Interviewer: What is the target?

Designer: It is the SCP2 domain of hydroxysteroid dehydrogenase-like protein 2 from Xenopus laevis. The site spans two helical stretches, a short strand and adjoining loops.

Interviewer: The target sequence is: ASPLQETFKAIERSVNEEAVKSTQGIYQFVLSGEESGNWFLDLKNDKGGVGKGEPSTKADVVMSMDSGDFIKMFAGKMKPTMAFMSGKLKIKGDMGLALKLEKILGQMN

The starting antibody Fv, numbered sequentially along each chain, is: VH: EVQLVQSGAEVKKPGSSVKVSCKASGGSSNNYFISWVRQAPGQGLEWMGAIYLGFDYLNYAQKFQGRVTITADESTSTAYMELSSLRSEDTAVYYCARLDKEGTKQWYWGQGTLVTVSS VL: NFMLTQPHSVSESPGKTVTISCTRSSGSISSDDVQWYQQRPGSAPTTVIYENNKRPSGVPDRFSGSIDSSSNSASLTISGLKTEDEADYYCQSVDSDVLNLVFGGGTKLTVL

This is the structural model for those sequences.
């Protein structure tokens, strides 16, 4: 499996009812570069979930970045706040949810 | 429209502390960055640190570690910057700046607070 | 840790075009977005360019920004210079290695 696919498998292992309850958000990831594509993380409905493409209901936040940078960010090598400030991460929608990923990343690593 | 209003000018003696406030109004989000930047007379802009309102994120510039404390009161949408052990070199205009919630990197700036350190 | 270097001053006549440079000392200029701020005398800074080349609402299109990897620099270009453009201009980027915002030293633009 690709590094990006492994990243989303790791995210999926962190999805549970507690994460859904504490987050209450749906994330759309729009990735560019070597492994371009759309993915979603649902931490709002039911038991949550991860998938390729679009969520079944409108995302609360859309996060756009290079796929390599995304992998680094979820590996803990890049903080979401600094990625946003540096321009590597573009955010549309609920910025608080996007930056909350730092907490979620801590739970994964 | 986002507006940032800072506390008034202060005159301080060396060795004391100053605490400057920055109240944000307007906008539709309770979650945004507040950054502190100072400018000594005739000098350029110098970043001091930032706080993200609504989360416990706090970054200080290395130069100011140990002397600066940045805090926020979410209920009043007010951020604070406290600088301790003041010296004459700390005489400057202190600005707060807010990063736009829409994901752009457009900073909105407060009017500035002059802090004068003299005996 | 990198620095951003700007010329101390530039001057040009009304109606003409000026370019202010911002050279990054280490690492690539393209690695981190560059912002430009205008500061008129006695006033707080305001954003004229963000994300290398984008203008906020209300900023005239005669302000433009660019980056150049070969010289490792960013540029602010102001065409059709007006006397109201006389101000200090600062470039700014982020050093994501040390989590600092980095400002250039500033450039005083005089419109003669």
């Amino acid at each position: 499996a690709s590094p990006l696919q492994e990243t989303f498998k790791a995210i999926e292992r962190s999805v549970n009812e507690e994460a859904v309850k504490s987050t209450q958000g749906i994330y759309q990831f729009v990735l560019s570069g070597e492994e371009s594509g759309n993915w979603f993380l649902d931490l709002k409905n039911d038991k949550g979930g991860v998938g390729k493409g679009e969520p079944s209901t409108k995302a609360d936040v859309v996060m756009s970045m290079d796929s390599g940078d995304f992998i680094k960010m979820f590996a803990g090598k890049m903080k979401p706040t600094m990625a946003f400030m540096s321009g590597k991460l573009k955010i549309k929608g609920d910025m608080g949810l996007a930056l909350k990923l730092e907490k979620i990343l801590g739970q994964m690593n | 429209e986002v507006q940032l209003v800072q506390s008034g000018a202060e005159v301080k003696k060396p060795g004391s502390s100053v605490k400057v406030s920055c109240k944000a109004s307007g906008g539709s989000s309770n979650n945004y960055f507040i950054s502190w930047v100072r400018q000594a007379p005739g000098q350029g802009l110098e970043w001091m640190g930032a706080i993200y309102l609504g989360f416990d994120y706090l970054n200080y510039a290395q130069k100011f570690q140990g002397r600066v404390t940045i805090t926020a009161d979410e209920s009043t949408s007010t951020a604070y910057m406290e600088l301790s052990s003041l010296r004459s070199e700390d005489t400057a205009v202190y600005y707060c700046a807010r990063l736009d919630k829409e994901g752009t990197k457009q900073w909105y700036w407060g009017q500035g607070t002059l802090v004068t350190v003299s005996s | 840790n990198f620095m951003l270097t700007q010329p101390h001053s530039v001057s040009e006549s009304p109606g003409k075009t000026v370019t202010i440079s911002c050279t990054r000392s280490s690492g690539s200029i393209s690695s981190d977005d560059v912002q430009w701020y205008q500061q008129r005398p006695g006033s707080a800074p305001t954003t004229v360019i963000y994300e290398n080349n984008k203008r906020p609402s209300g900023v005239p299109d005669r302000f433009s920004g660019s980056i150049d990897s070969s010289s490792n620099s960013a540029s602010l270009t102001i065409s059709g210079l007006k006397t109201e453009d006389e101000a200090d201009y600062y470039c700014q980027s982020v050093d994501s290695d040390v989590l600092n915002l980095v400002f250039g030293g500033g450039t005083k633009l005089t419109v003669l």

Designer: All structures and binding outcomes here are computed, not measured.

Interviewer: What happens with heavy-chain D100->I + light-chain D95->W?

Designer: The first aspartate grazes target M95, and the second has no stable contact. The candidate is predicted to bind more weakly than the start, with no reliable pose to explain why.

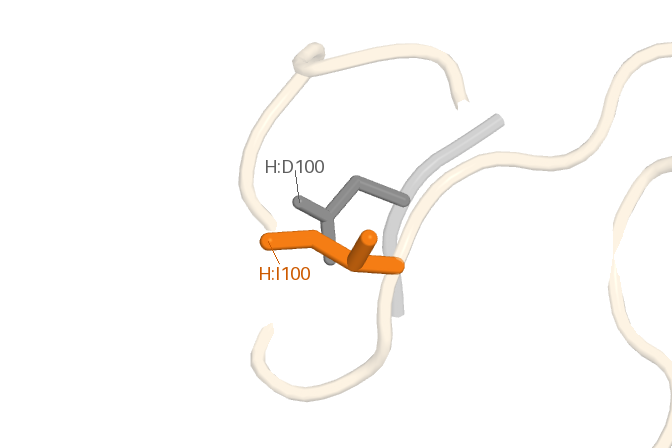
Heavy-chain D100->I, old side chain gray and new orange; target residues, blue in other close-ups, are too distant to appear. These views use one predicted model apiece and draw its polar contacts as dashes; the text follows the consensus of the predictions, so the two can differ.

Interviewer: And heavy-chain F55->T + light-chain D32->I?

Designer: The phenylalanine rests against target K100, while the aspartate touches target S86 and forms a salt bridge with K88. Predicted binding is about the same, so the start stays. The new contacts are uncertain.

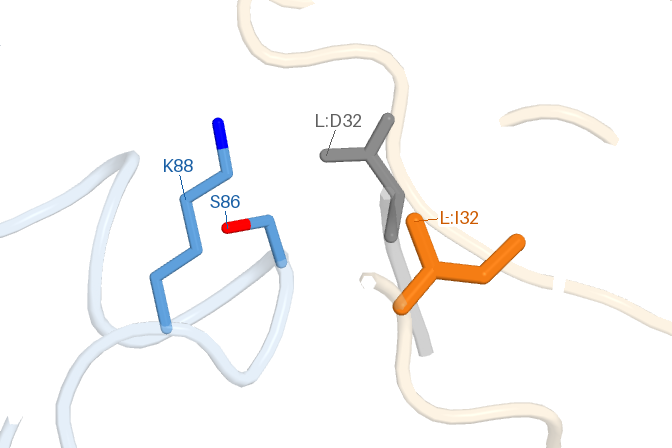
Light-chain D32->I beside target S86 and K88.

Interviewer: What about heavy-chain A50->K + Y52->F?

Designer: The alanine has no consistent partner, and the tyrosine lies against target L99. This pair underperforms in silico. Without a dependable pose, the cause stays open.

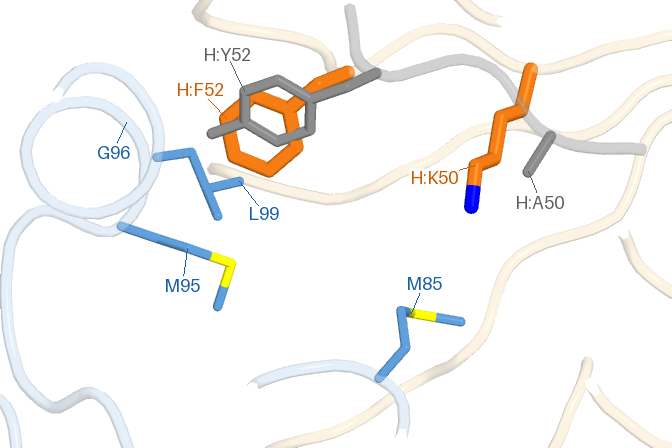
Heavy-chain A50->K + Y52->F near target M85, M95 and L99.

Interviewer: How does heavy-chain K101->I + T104->F fare?

Designer: The lysine skims target G93 and M95, and the threonine makes no lasting contact. The prediction hardly moves and the pose is unresolved. The start remains the current lead.

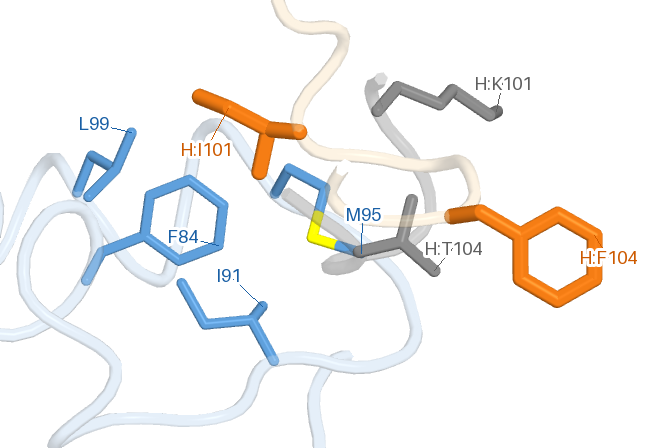
Heavy-chain K101->I + T104->F near target F84, I91, M95 and L99.

Interviewer: What does light-chain L99->D do?

Designer: The leucine sits against target M82. Replacing it is predicted to strengthen binding greatly, making this the current lead. The aspartate forms a salt bridge with target K79, so charge pairing probably suits this spot better than a hydrophobic contact alone. Heavy-chain Y52 also gains contact with target M95, and heavy-chain N59 with target T81 and M82.

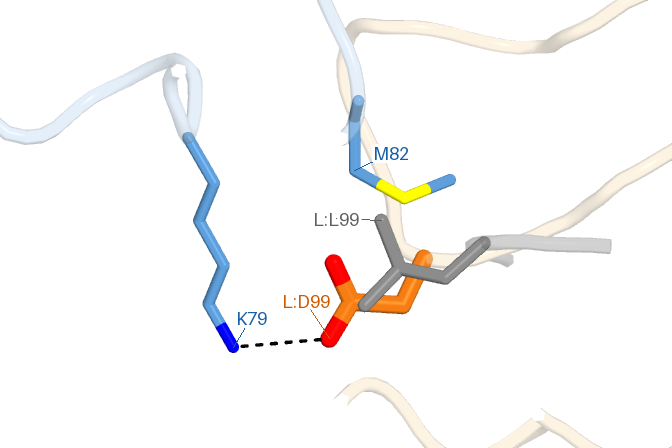
Light-chain L99->D beside target K79 and M82.

Interviewer: And heavy-chain Y32->M + light-chain D97->V?

Designer: The tyrosine has no steady partner, but the aspartate pairs with target K72. The candidate comes out behind in the prediction. Methionine finds no partner either, and valine only brushes target K77. The lost salt bridge may be responsible, though neither mutation is isolated.

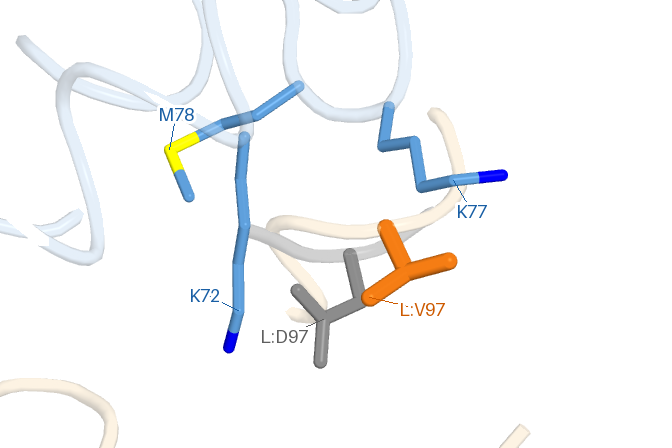
Light-chain D97->V near target K72, K77 and M78.

Interviewer: What about heavy-chain Y57->W?

Designer: The tyrosine touches target T81 and hydrogen-bonds to E102. Predicted binding is essentially unchanged, so tyrosine stays. Tryptophan hydrogen-bonds to both, but contacts lost elsewhere may offset that.

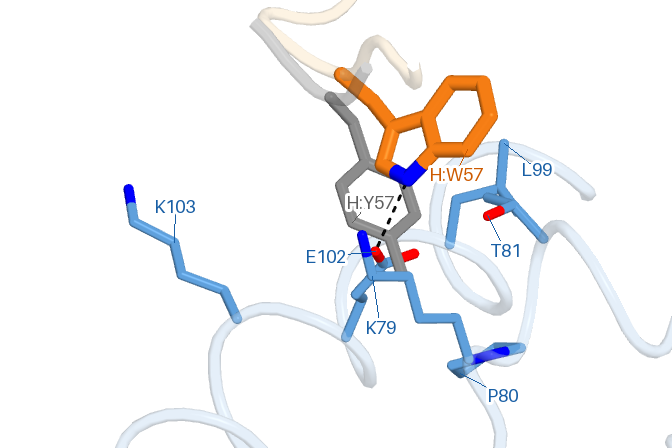
Heavy-chain Y57->W beside target T81 and E102.

Interviewer: How about heavy-chain Y52->L + E102->K?

Designer: The tyrosine contacts target M95, G96 and L99, hydrogen-bonding to the G96 backbone. The glutamate grazes target I91 and K92. The candidate comes out level in the prediction. Leucine keeps only target L99 and lysine has no stable contact, suggesting that the hydrogen bond is dispensable.

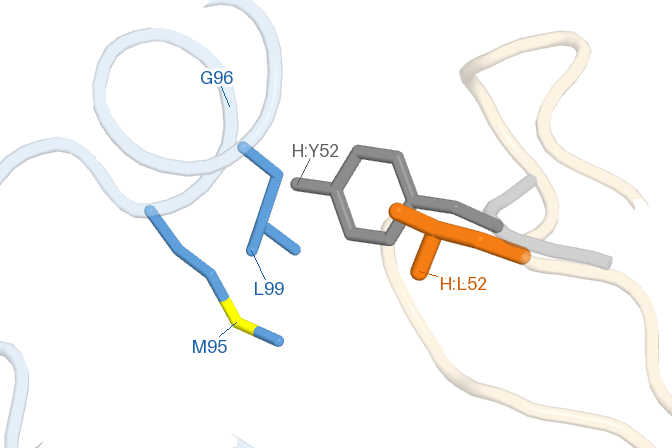
Heavy-chain Y52->L beside target M95, G96 and L99.

Interviewer: And heavy-chain L99->I + light-chain S31->Y?

Designer: The leucine nestles against target F84 and M85, and the serine's backbone hydrogen-bonds to target K88. This candidate probably underperforms in silico. Tyrosine adds hydrogen bonds to target D69 and K72, but isoleucine scarcely reaches target M85. Branching nearer the backbone may fit that patch poorly, though either mutation could be responsible.

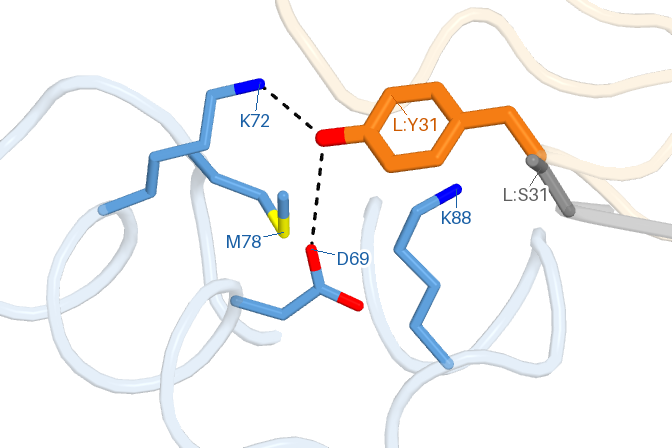
Light-chain S31->Y near target D69, K72 and K88.

Interviewer: What happens with heavy-chain Y57->W + K101->L?

Designer: The tyrosine contacts target T81 and E102, while the lysine just brushes target F84 and M95. The candidate is predicted to bind slightly more tightly and becomes the current lead. Tryptophan again makes both hydrogen bonds, and leucine settles against target F84, M95 and L99. Since tryptophan alone changes little, leucine covering this hydrophobic patch likely supplies the gain, at least in this combination. The earlier, neutral isoleucine here comes with a different partner mutation and background.

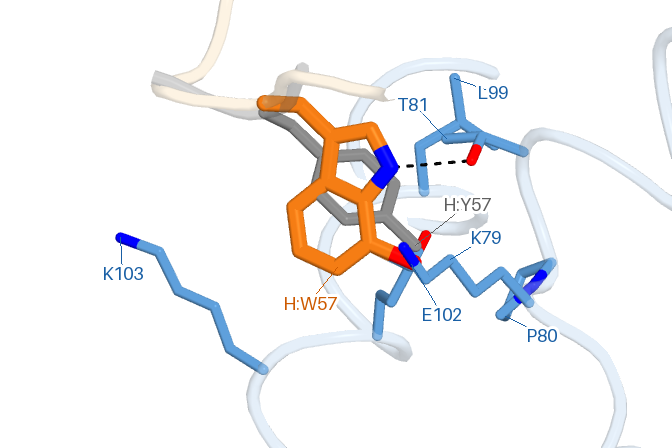
Heavy-chain Y57->W near target T81, L99 and E102.

Interviewer: What about heavy-chain F55->I + light-chain S30->G?

Designer: The phenylalanine leans on target L99 and K100, and the serine has no regular contact. Predicted binding holds steady, and the current lead stays. Isoleucine keeps both contacts and glycine adds none, so the ring appears unnecessary.

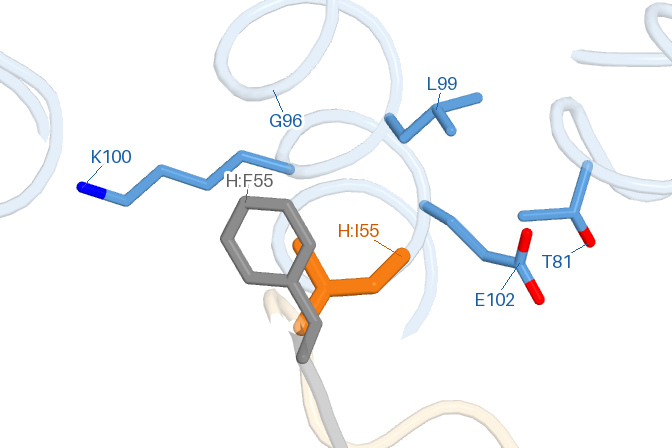
Heavy-chain F55->I beside target L99 and K100.

Interviewer: And heavy-chain N59->Q + light-chain S96->W?

Designer: The asparagine hydrogen-bonds to target K79. The serine touches target M78 and M82 and hydrogen-bonds to K88. The pair is predicted to weaken binding. Glutamine keeps its bond and reaches target M82, while tryptophan spreads onto target A83 and S86 without the K88 bond. The pose shifts, perhaps to accommodate the bulk, and heavy-chain F55 loses its contacts.

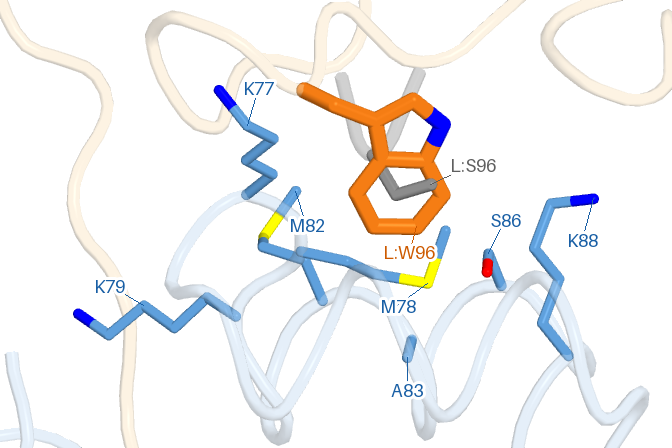
Light-chain S96->W among target M78, M82, A83, S86 and K88.

Interviewer: How does heavy-chain F55->I + L101->I fare?

Designer: The phenylalanine meets target L99 and K100, and the leucine meets target F84, M95 and L99. The candidate roughly ties the current lead in silico. The isoleucines preserve those contacts, suggesting that hydrophobic character matters more here than exact shape.

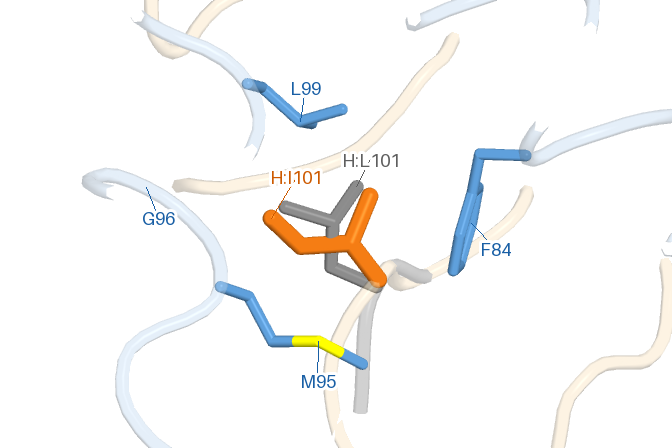
Heavy-chain L101->I beside target F84, M95 and L99.

Interviewer: What about heavy-chain W57->F + K105->P?

Designer: The tryptophan hydrogen-bonds to target T81 and E102. The lysine lies along target F84 and M85, bonding to the F84 backbone. Predicted binding is much the same. Phenylalanine touches target T81, L99 and E102, and proline has no steady contact. New contacts elsewhere may compensate for the lost bonds.

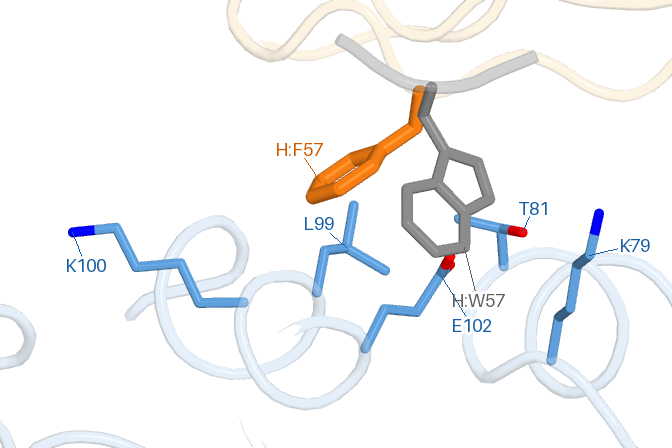
Heavy-chain W57->F beside target T81, L99 and E102.

Interviewer: And light-chain N100->D?

Designer: The asparagine only grazes target M82. The mutation makes no appreciable difference in the prediction. Aspartate grazes the same residue, apparently finding no charged partner on the target.

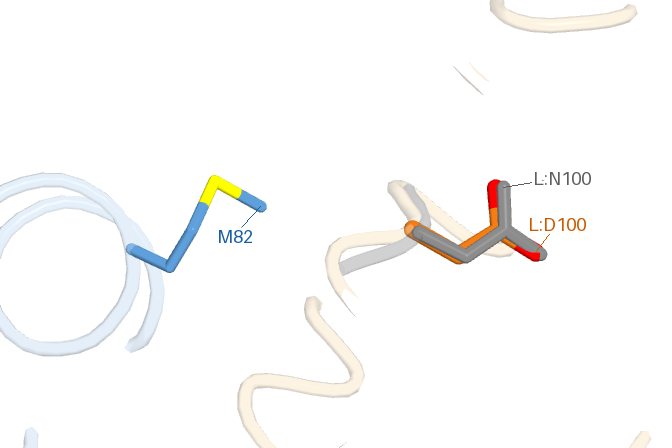
Light-chain N100->D near target M82.

Interviewer: What does heavy-chain W57->N + light-chain D99->Q do?

Designer: The tryptophan covers target T81 and E102, while the aspartate touches target M82 and pairs with K79. This candidate is predicted to bind more weakly. Asparagine keeps both hydrogen bonds with less packing, and glutamine bonds to the target backbone at K77 and K79. Losing the salt bridge plausibly hurts, though losing the ring may too.

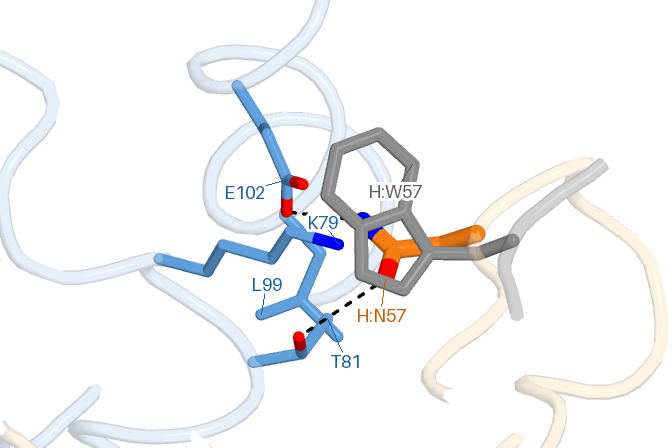
Heavy-chain W57->N near target T81 and E102.

Interviewer: How about light-chain D33->Y + S96->Y?

Designer: The aspartate shares a backbone hydrogen bond with target S86, and the serine contacts target M78, M82 and K88. The pair comes out slightly ahead in the prediction and is kept. Light-chain Y33 rests on target G87 and K88, while light-chain Y96 covers target M78, M82 and A83 and hydrogen-bonds to S86. Broader packing may help, but neither tyrosine can be credited alone.

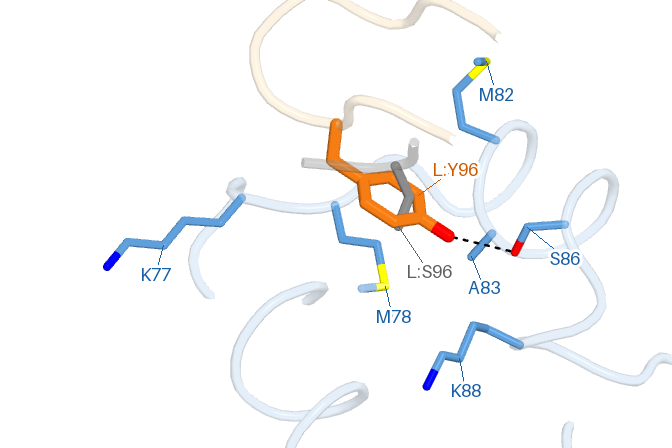
Light-chain S96->Y among target M78, M82, A83 and S86.

Interviewer: Which design ranks highest overall?

Designer: The one combining heavy-chain Y57->W + K101->L with light-chain D33->Y + S96->Y + L99->D. It is predicted to bind far more tightly than the start, with a confidently modelled interface.

Its sequence is: VH: EVQLVQSGAEVKKPGSSVKVSCKASGGSSNNYFISWVRQAPGQGLEWMGAIYLGFDWLNYAQKFQGRVTITADESTSTAYMELSSLRSEDTAVYYCARLDLEGTKQWYWGQGTLVTVSS VL: NFMLTQPHSVSESPGKTVTISCTRSSGSISSDYVQWYQQRPGSAPTTVIYENNKRPSGVPDRFSGSIDSSSNSASLTISGLKTEDEADYYCQSVDYDVDNLVFGGGTKLTVL

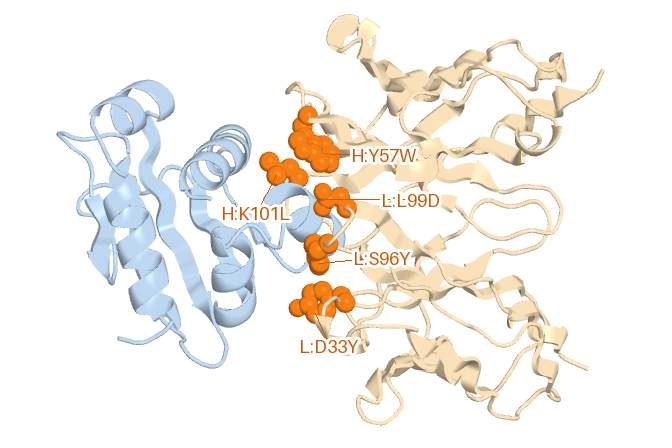
The final complex, with the target pale blue, the binder pale orange and side chains that differ from the start as orange spheres.

Interviewer: What does this target want from a binder?

Designer: Most clearly, the predictions favor aspartate at light-chain 99, opposite target K79. They also favor hydrophobic cover for target F84, M85, M95 and L99, supplied by heavy-chain F33, Y52, F55, L99 and L101, with isoleucine tolerated at 55 and 101. Any of three aromatic side chains serves at heavy-chain 57, beside target T81, and tyrosines together at light-chain 33 and 96 add a little.

The cautions are less certain because they come from paired mutations. The predictions argue against removing the acids at light-chain 97 and 99, against tryptophan at light-chain 96 alongside glutamine at heavy-chain 59, and probably against loosening the fit of heavy-chain L99 on target F84 and M85.